# Nanobody substitutions against the UPF0250 protein GCM10007876_29280

The target was the UPF0250 protein GCM10007876_29280 from Oceanospirillaceae, or possibly one domain of it.

Target sequence: MQNQEPPKIEFPCPGYPIKVLGENAHDFQDFVIETLRGLMPEDDIDLLGMRSAPSRNGRFLSITVKIVAQSEGHLSTIHETFMSSSRVRMVL

The starting binder was a nanobody (VHH): QVQLVETGGGLVQPGGSLRLSCTASGFTSNINLETWYRQAPGKQRELVAVIMIDNGKPNYTDSVRGRFTISRDNTKNMVYLQMNSLKPEDTAVYYCNVGSSRSWGQGTQVTVSS

Modelled complex:
Amino acid sequence: MQNQEPPKIEFPCPGYPIKVLGENAHDFQDFVIETLRGLMPEDDIDLLGMRSAPSRNGRFLSITVKIVAQSEGHLSTIHETFMSSSRVRMVL
Amino acid sequence: QVQLVETGGGLVQPGGSLRLSCTASGFTSNINLETWYRQAPGKQRELVAVIMIDNGKPNYTDSVRGRFTISRDNTKNMVYLQMNSLKPEDTAVYYCNVGSSRSWGQGTQVTVSS
Repeated sequence: MQNQEPPKIEFPCPGYPIKVLGENAHDFQDFVIETLRGLMPEDDIDLLGMRSAPSRNGRFLSITVKIVAQSEGHLSTIHETFMSSSRVRMVL
Repeated sequence: QVQLVETGGGLVQPGGSLRLSCTASGFTSNINLETWYRQAPGKQRELVAVIMIDNGKPNYTDSVRGRFTISRDNTKNMVYLQMNSLKPEDTAVYYCNVGSSRSWGQGTQVTVSS
């Protein structure tokens, strides 16, 4: 029987990946950036490494970005804030 | 340039209530959300509550969910934080923010103590 707990993320966690999937609109990446700016300092967002990719049928846009996550509660707030928007389909 | 003024802080006993207000001027057109942060002595500033401007939907950290309510008065461009069932761990300087962590007001002190 394994008696070790799974590894837990230590906080602050730099380089934490967030993926936001939403409708493929011309301003969707800006929406993601501006939402993150309201939830963390700009220096905690890897804007230079941010990636966007359309879905295979082009209906969706996936934005991938690394951040500095401060706590499990911070991550939950980020995820729930994005999911509250009708522009967002999924947050991973 | 955005200017932020927080008001409504004070000294209250545990279980008490306060309502904080945020007046923002010098708007930018790119604001997606309005937020409340707090900073207790010796701790980092932390997110407390957020409200999405386009649909008015709020979100909260776990430590305040069910006790605090963020709301917005669109006609006055004011943001509120109603704080109920206050606890000593809520003691902090409270700051509002309008879509950017670069501009901060002076904050308003909330002290919860018997």

The site was mostly helical. One stretch of the target contributed D30, F31, E34, T35, R37, G38, L39 and E42, and another T77, E80, T81 and S84, with D27, M40, S85, S86 and R87 in nearby loops. Nanobody numbering is sequential along the chain.

Structures and outcomes were computed, not measured, so every statement about binding is a prediction. Each trial made substitutions in the working design, the best nanobody so far, and was compared with it.

## Trial 1: N32D

Judged against the starting design, N32D greatly diminished predicted binding. In CDR1, N32 had rested against target F31 and hydrogen-bonded to its backbone and to target T35. The variant could not be placed reliably on the target. Aspartate lacks the amide's hydrogen-bond donor and brings a negative charge near target E34, either of which may have hurt.

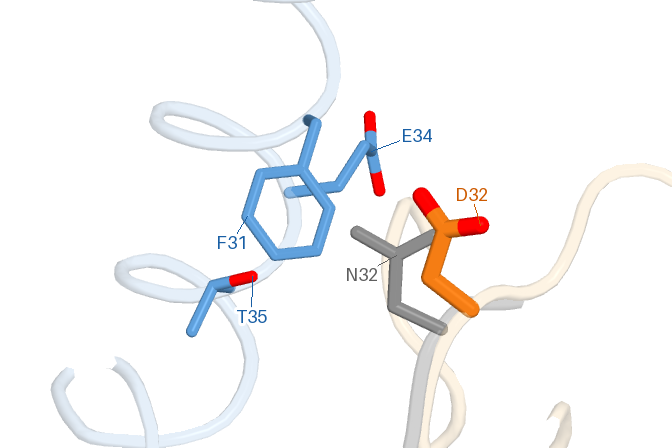
N32D near target F31, E34 and T35, with the old side chain in gray, the new one in orange and target residues in blue. Only one of the repeated predictions is pictured each time, with dashes for its possible hydrogen bonds; the description keeps to bonds found in a majority of the models.

## Trial 2: R102K

R102K came out about equivalent in predicted binding and was not kept. In CDR3, lysine preserved arginine's salt bridge with target E42 and also lay against that residue, so either positive side chain appeared to serve. Binder S100 gained contacts with target E34 and R37, without evident benefit.

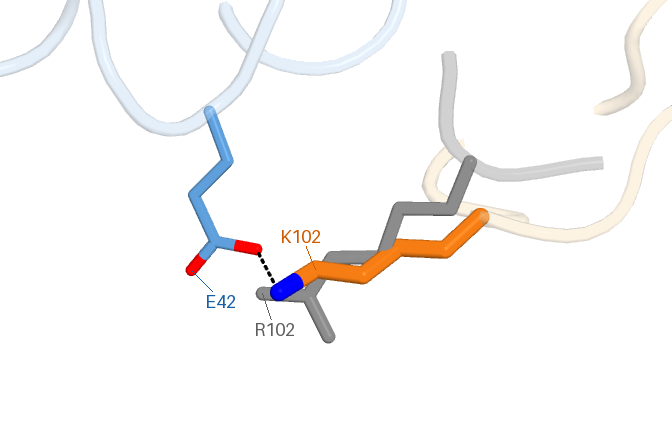
R102K with target E42.

## Trial 3: G99D

For the G99D variant, predicted binding deteriorated. G99 in CDR3 had only grazed target E34, R37 and G38, and the variant gave no dependable model of the complex. An acidic side chain may have crowded the helix or been repelled by E34.

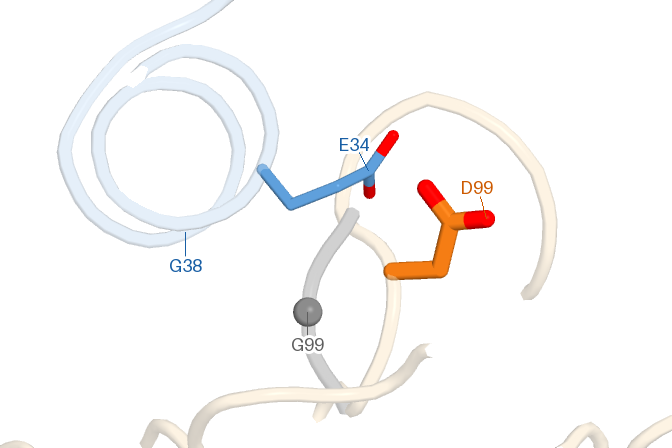
G99D near target E34 and G38.

## Trial 4: D54E/P58A

Against the working design, D54E/P58A made little difference to predicted binding and was set aside. Neither CDR2 residue had been in steady contact, and A58 stayed out of contact. The longer E54 reached target S85 and S86 with hydrogen bonds. However, binder N59 lost its hydrogen bond to target E80 and binder R102 its salt bridge with target E42, perhaps offsetting the gain.

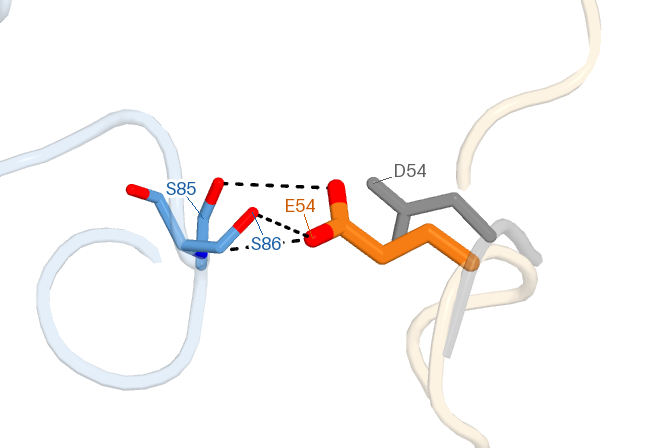
D54E with target S85 and S86.

## Trial 5: N32Y

N32Y was predicted to bind better and became the working design. Tyrosine gave up asparagine's hydrogen bonds to target F31 and T35 but formed others with target D27 and D30, while lying across D30, F31 and E34. The ring's broader cover of the helix probably outweighed those losses and a looser fit between binder N59 and target E80.

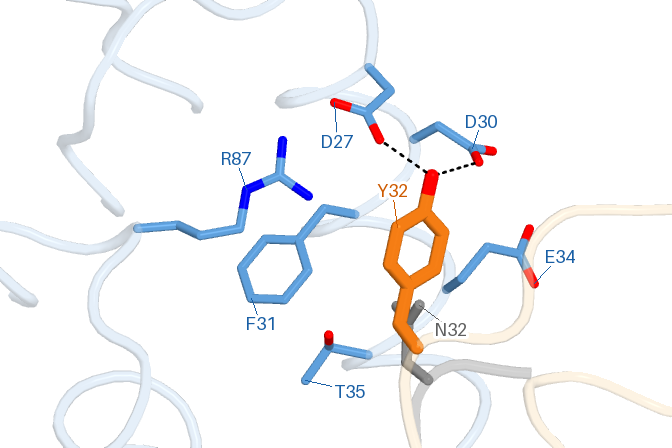
N32Y among target D27, D30, F31, E34, T35 and R87.

## Trial 6: L33Y

With L33Y, modeled binding deteriorated sharply. L33 in CDR1 had fitted against target T35 and G38, and the variant found no reliable placement. Glycine lets a partner approach a helix closely, and the resulting space was probably too tight for tyrosine.

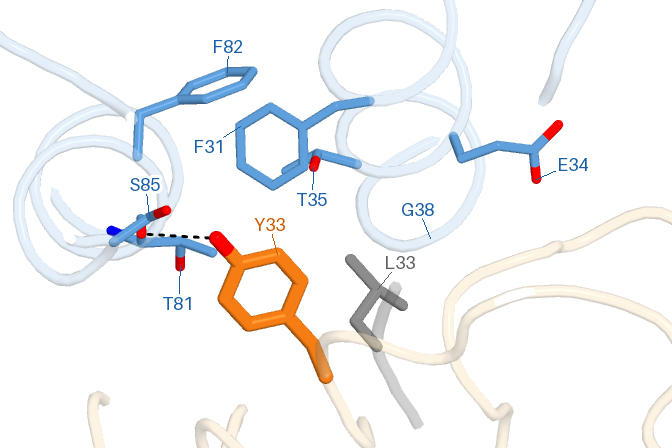
L33Y among target F31, E34, T35, G38, T81, F82 and S85.

## Trial 7: S29G/D54E

Judged against the working design, S29G/D54E improved predicted binding, and both substitutions were carried forward. Position 29 in CDR1 had no steady contact before or after. D54 had merely brushed target S85 and R87, whereas E54 lay against S85 and hydrogen-bonded to S85 and S86, including the latter's backbone. Glutamate's extra reach was a plausible explanation, but it was not tested alone, and its earlier pairing with P58A had brought no gain.

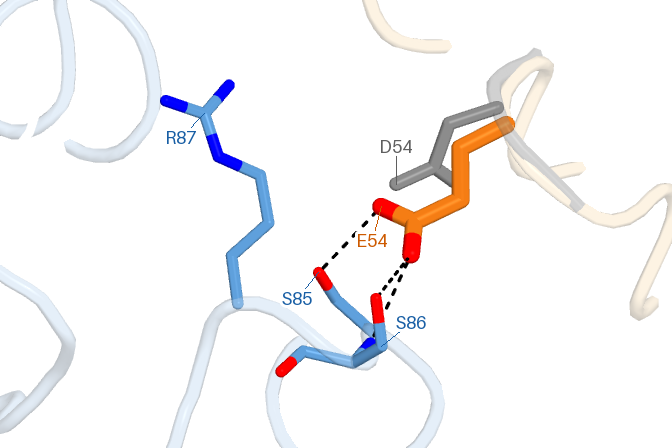
D54E with target S85, S86 and R87.

## Trial 8: E54H/K57Q

E54H/K57Q was far worse in predicted binding and was dropped. H54 kept none of glutamate's contacts with target S85 and S86, while Q57, also in CDR2, touched target S84 as lysine had. Binder T35 gained contact with target G38, but binder S100 lost the contacts it had by then with target E34 and R37. The missing serine hydrogen bonds were a likely cause, although removing lysine's charge could also have mattered.

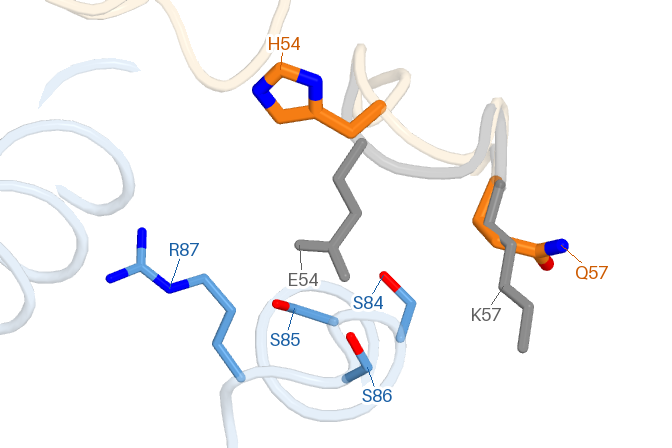
E54H/K57Q near target S84, S85, S86 and R87.

## Trial 9: G56D/P58A

For the G56D/P58A variant, predicted binding improved, and it became the working design. Neither CDR2 position contacted the target steadily before or after, so contacts did not explain the gain. Replacing a glycine and a proline might have altered the loop's preferred shape.

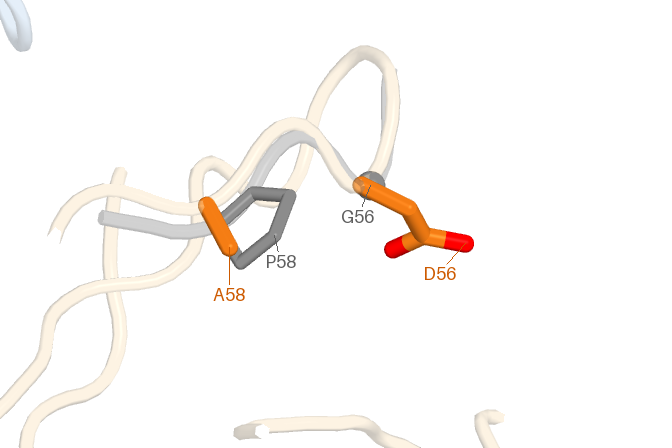
G56D/P58A, with no target residue close enough to be drawn.

## Trial 10: Y32N/S100A

Relative to the working design, Y32N/S100A greatly diminished predicted binding and was discarded. N32 recovered its hydrogen bonds to target F31 and T35 and still touched F31 and E34, but lost tyrosine's contact with target D30. In CDR3, A100 touched target E34 but lacked serine's hydrogen bond to it and its contact with target R37. The reversal at 32 probably contributed, given trial 5, but the share due to S100A was unknown.

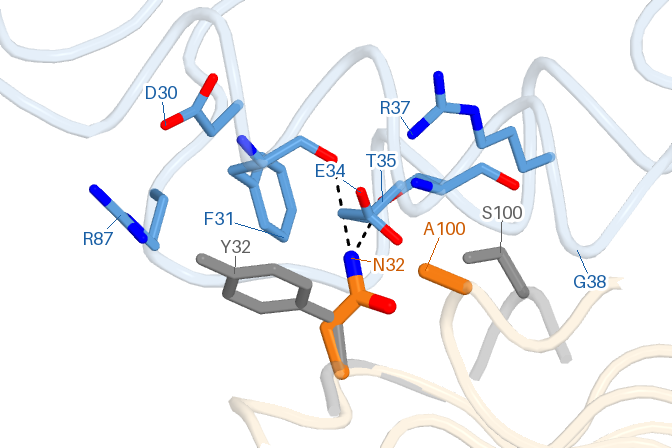
Y32N/S100A among target D30, F31, E34, T35, R37, G38 and R87.

## Trial 11: N59I

N59I came out better in predicted binding and was adopted. By this stage N59 in CDR2 only leaned on target E80, whereas isoleucine spanned target T77, E80 and T81. Threonine methyl groups and the aliphatic part of glutamate offer nonpolar surface, which probably suited the branched hydrocarbon. The gain came despite framework L47 losing contact with target L39.

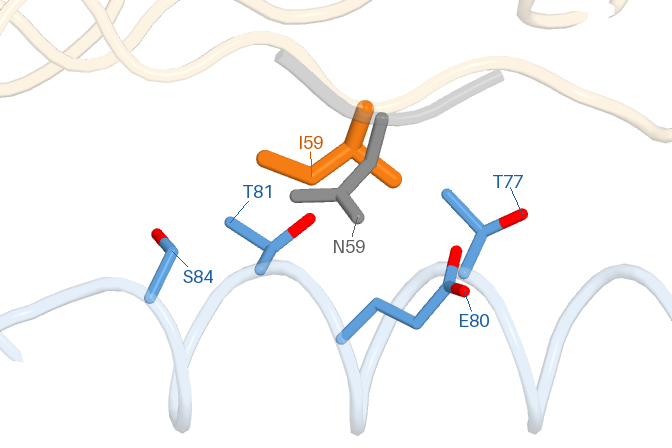
N59I with target T77, E80, T81 and S84.

## Trial 12: Y32F

With Y32F, predicted binding persisted essentially unchanged, and tyrosine was retained. Phenylalanine still covered target F31 and E34, but both it and binder N30 were left without a hydrogen bond to target D30. This suggested that the ring mattered more than the hydroxyl.

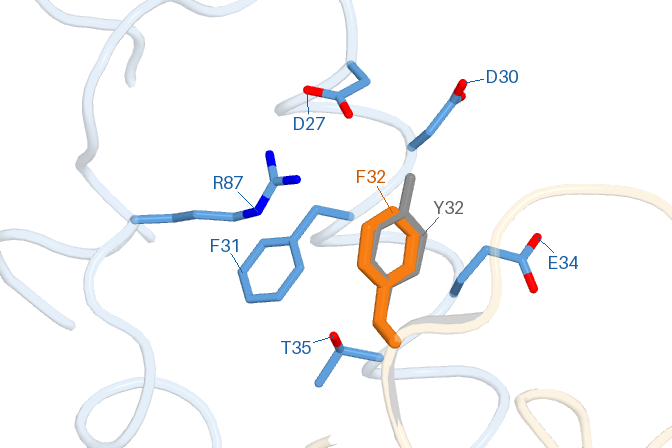
Y32F among target D27, D30, F31, E34, T35 and R87.

## Trial 13: Y32D

Judged against the working design, Y32D severely reduced predicted binding and was rejected. Aspartate touched only target F31, and the hydrogen bonds from binder positions 30 and 32 to target D30 disappeared. Y32F had shed those bonds without penalty, so the likelier causes were the missing ring and a negative charge near target D27, D30 and E34.

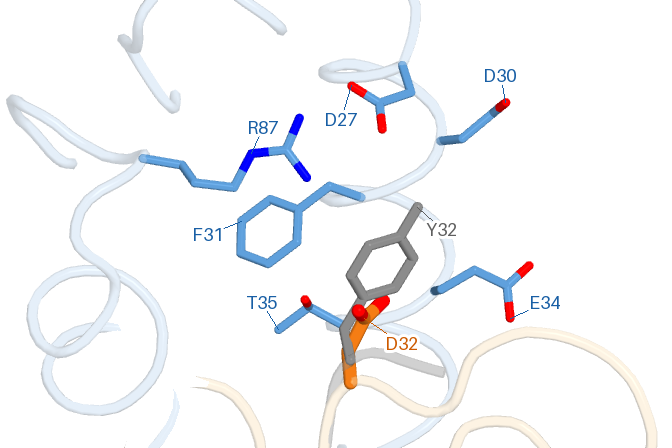
Y32D among target D27, D30, F31, E34, T35 and R87.

## Trial 14: L33I/I59L

L33I/I59L was predicted to bind worse and was not kept. I33 retained contact with target T35 and G38 and added L39, while L59 held target E80 and T81 but lost T77. In the framework, Y37 gained a hydrogen bond to the target M40 backbone and L47 reached T77, but R65 lost its salt bridge with E80. Binder N30 also lost its bond to target D30. Side-chain branching seemed to matter, though neither substitution could be singled out.

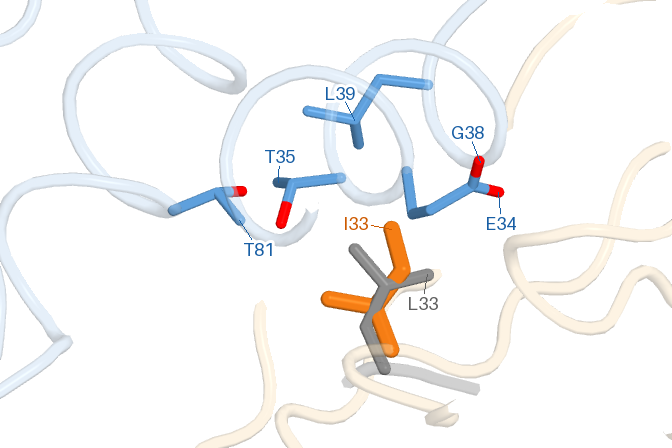
L33I among target E34, T35, G38, L39 and T81.

## Trial 15: Y32N/L33P

For the Y32N/L33P variant, predicted binding fell steeply, and it was dropped. N32 only skimmed target F31, E34 and T35, while P33 kept leucine's contacts with target T35 and G38. Binder N30 and E54 lost hydrogen bonds to target D30 and S86, respectively, although binder L47 gained contact with target L39 and T77. Losing the ring probably hurt, and proline may also have constrained CDR1.

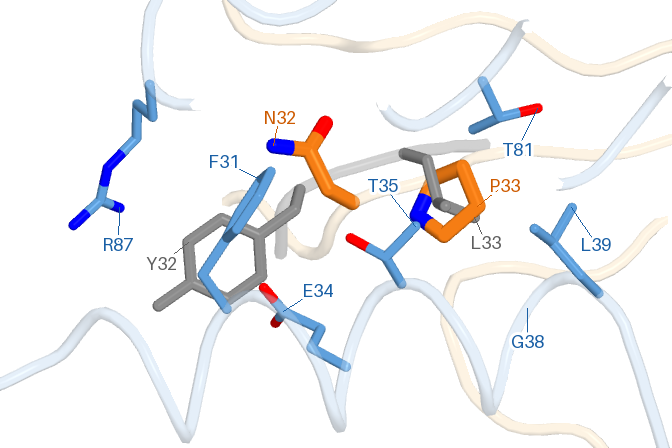
Y32N/L33P among target F31, E34, T35, G38, L39, T81 and R87.

## Trial 16: S101A

Against the working design, S101A produced no appreciable change in predicted binding and was not adopted. S101 in CDR3 had hydrogen-bonded to the target M40 backbone in the starting design but no longer made steady contact. Alanine made none either, so the hydroxyl appeared dispensable.

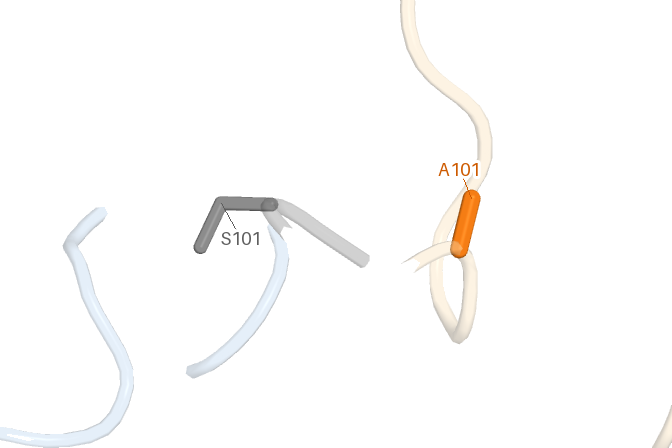
S101A, with the old binder laid onto the new pose and no target residue close enough to be drawn.

## Trial 17: Y32L/L33H

Y32L/L33H came out far worse in predicted binding and was discarded. L32 touched target F31 and E34 but not D30. H33 stayed against target T35 and G38 and added a hydrogen bond to the T35 backbone. Binder L47 gained contacts, while binder N30, V50 and E54 lost contacts with target D30, L39 and S85, respectively. Leucine may have replaced the ring poorly, or histidine may have been too bulky or polar for its snug position.

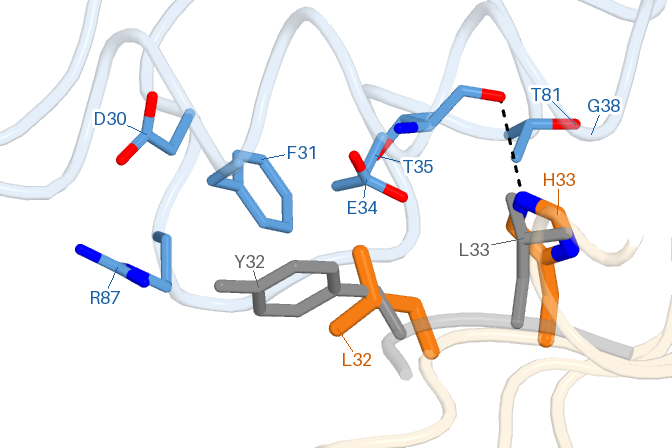
Y32L/L33H among target D30, F31, E34, T35, G38, T81 and R87.

## Trial 18: S101F

With S101F, predicted binding stayed about level, and serine was retained. Phenylalanine reached target L39, M40 and P41, where serine had no steady contact. Binder L47 gained contact with target T77, but binder V50 lost target L39, so the ring may have exchanged one nonpolar contact for another.

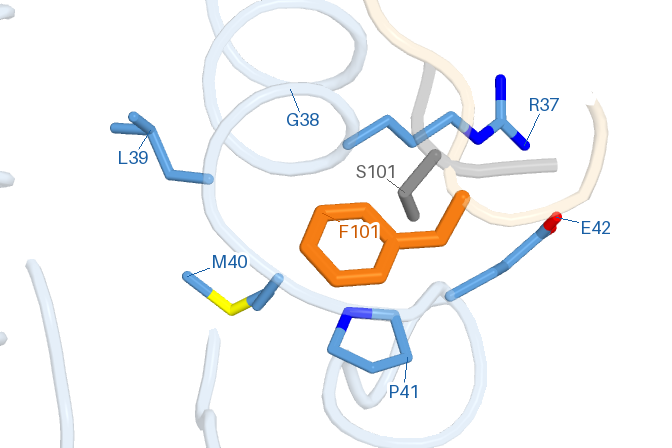
S101F with target R37, G38, L39, M40, P41 and E42.

## The final design

The best design was the one from trial 11, carrying S29G/N32Y/D54E/G56D/P58A/N59I. It was predicted to bind far better than the start, with a confidently modeled interface.

Final sequence: QVQLVETGGGLVQPGGSLRLSCTASGFTGNIYLETWYRQAPGKQRELVAVIMIENDKAIYTDSVRGRFTISRDNTKNMVYLQMNSLKPEDTAVYYCNVGSSRSWGQGTQVTVSS

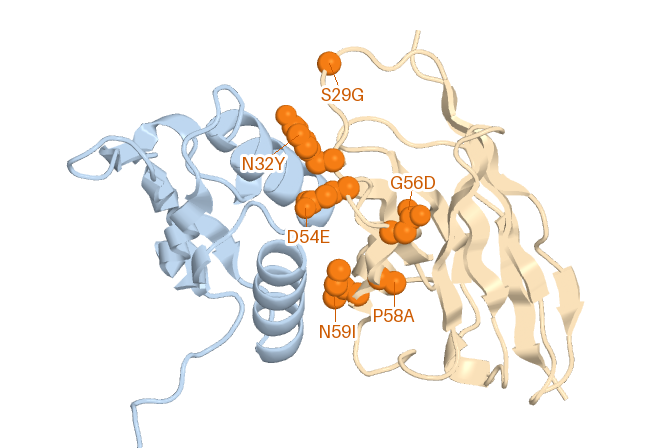
The final complex, with the target in pale blue, the binder in pale orange and side chains that differ from the start as orange spheres.

## What this target wants from a binder

The predictions favored an aromatic ring at binder position 32, either tyrosine or phenylalanine, over target F31 and E34. Beside it they favored leucine at 33, against target T35 and G38. In CDR2 they favored isoleucine at 59 across target T77, E80 and T81 and, less certainly, glutamate at 54 reaching target S85 and S86. G29, D56 and A58 arrived in beneficial pairs, but their individual value remained unknown.

The supporting contacts were mostly untested. Binder V50 met target L39, binder M52 met target F31 and T81, and binder K57 met target S84. Binder N30 hydrogen-bonded to target D30, and binder Y37 and N55 to the backbones of target G38 and S84, respectively. Binder R65 and R102 formed salt bridges with target E80 and E42, respectively, although R102 also sat near the like-charged target R37. Lysine served about as well at 102, and position 101 tolerated both alanine and phenylalanine.

The predictions disfavored aspartate at binder positions 32 and 99, both near target E34, and tyrosine at 33. Every other replacement of L33, and the removal of E54, also lowered predicted binding, though only in combination with a second substitution.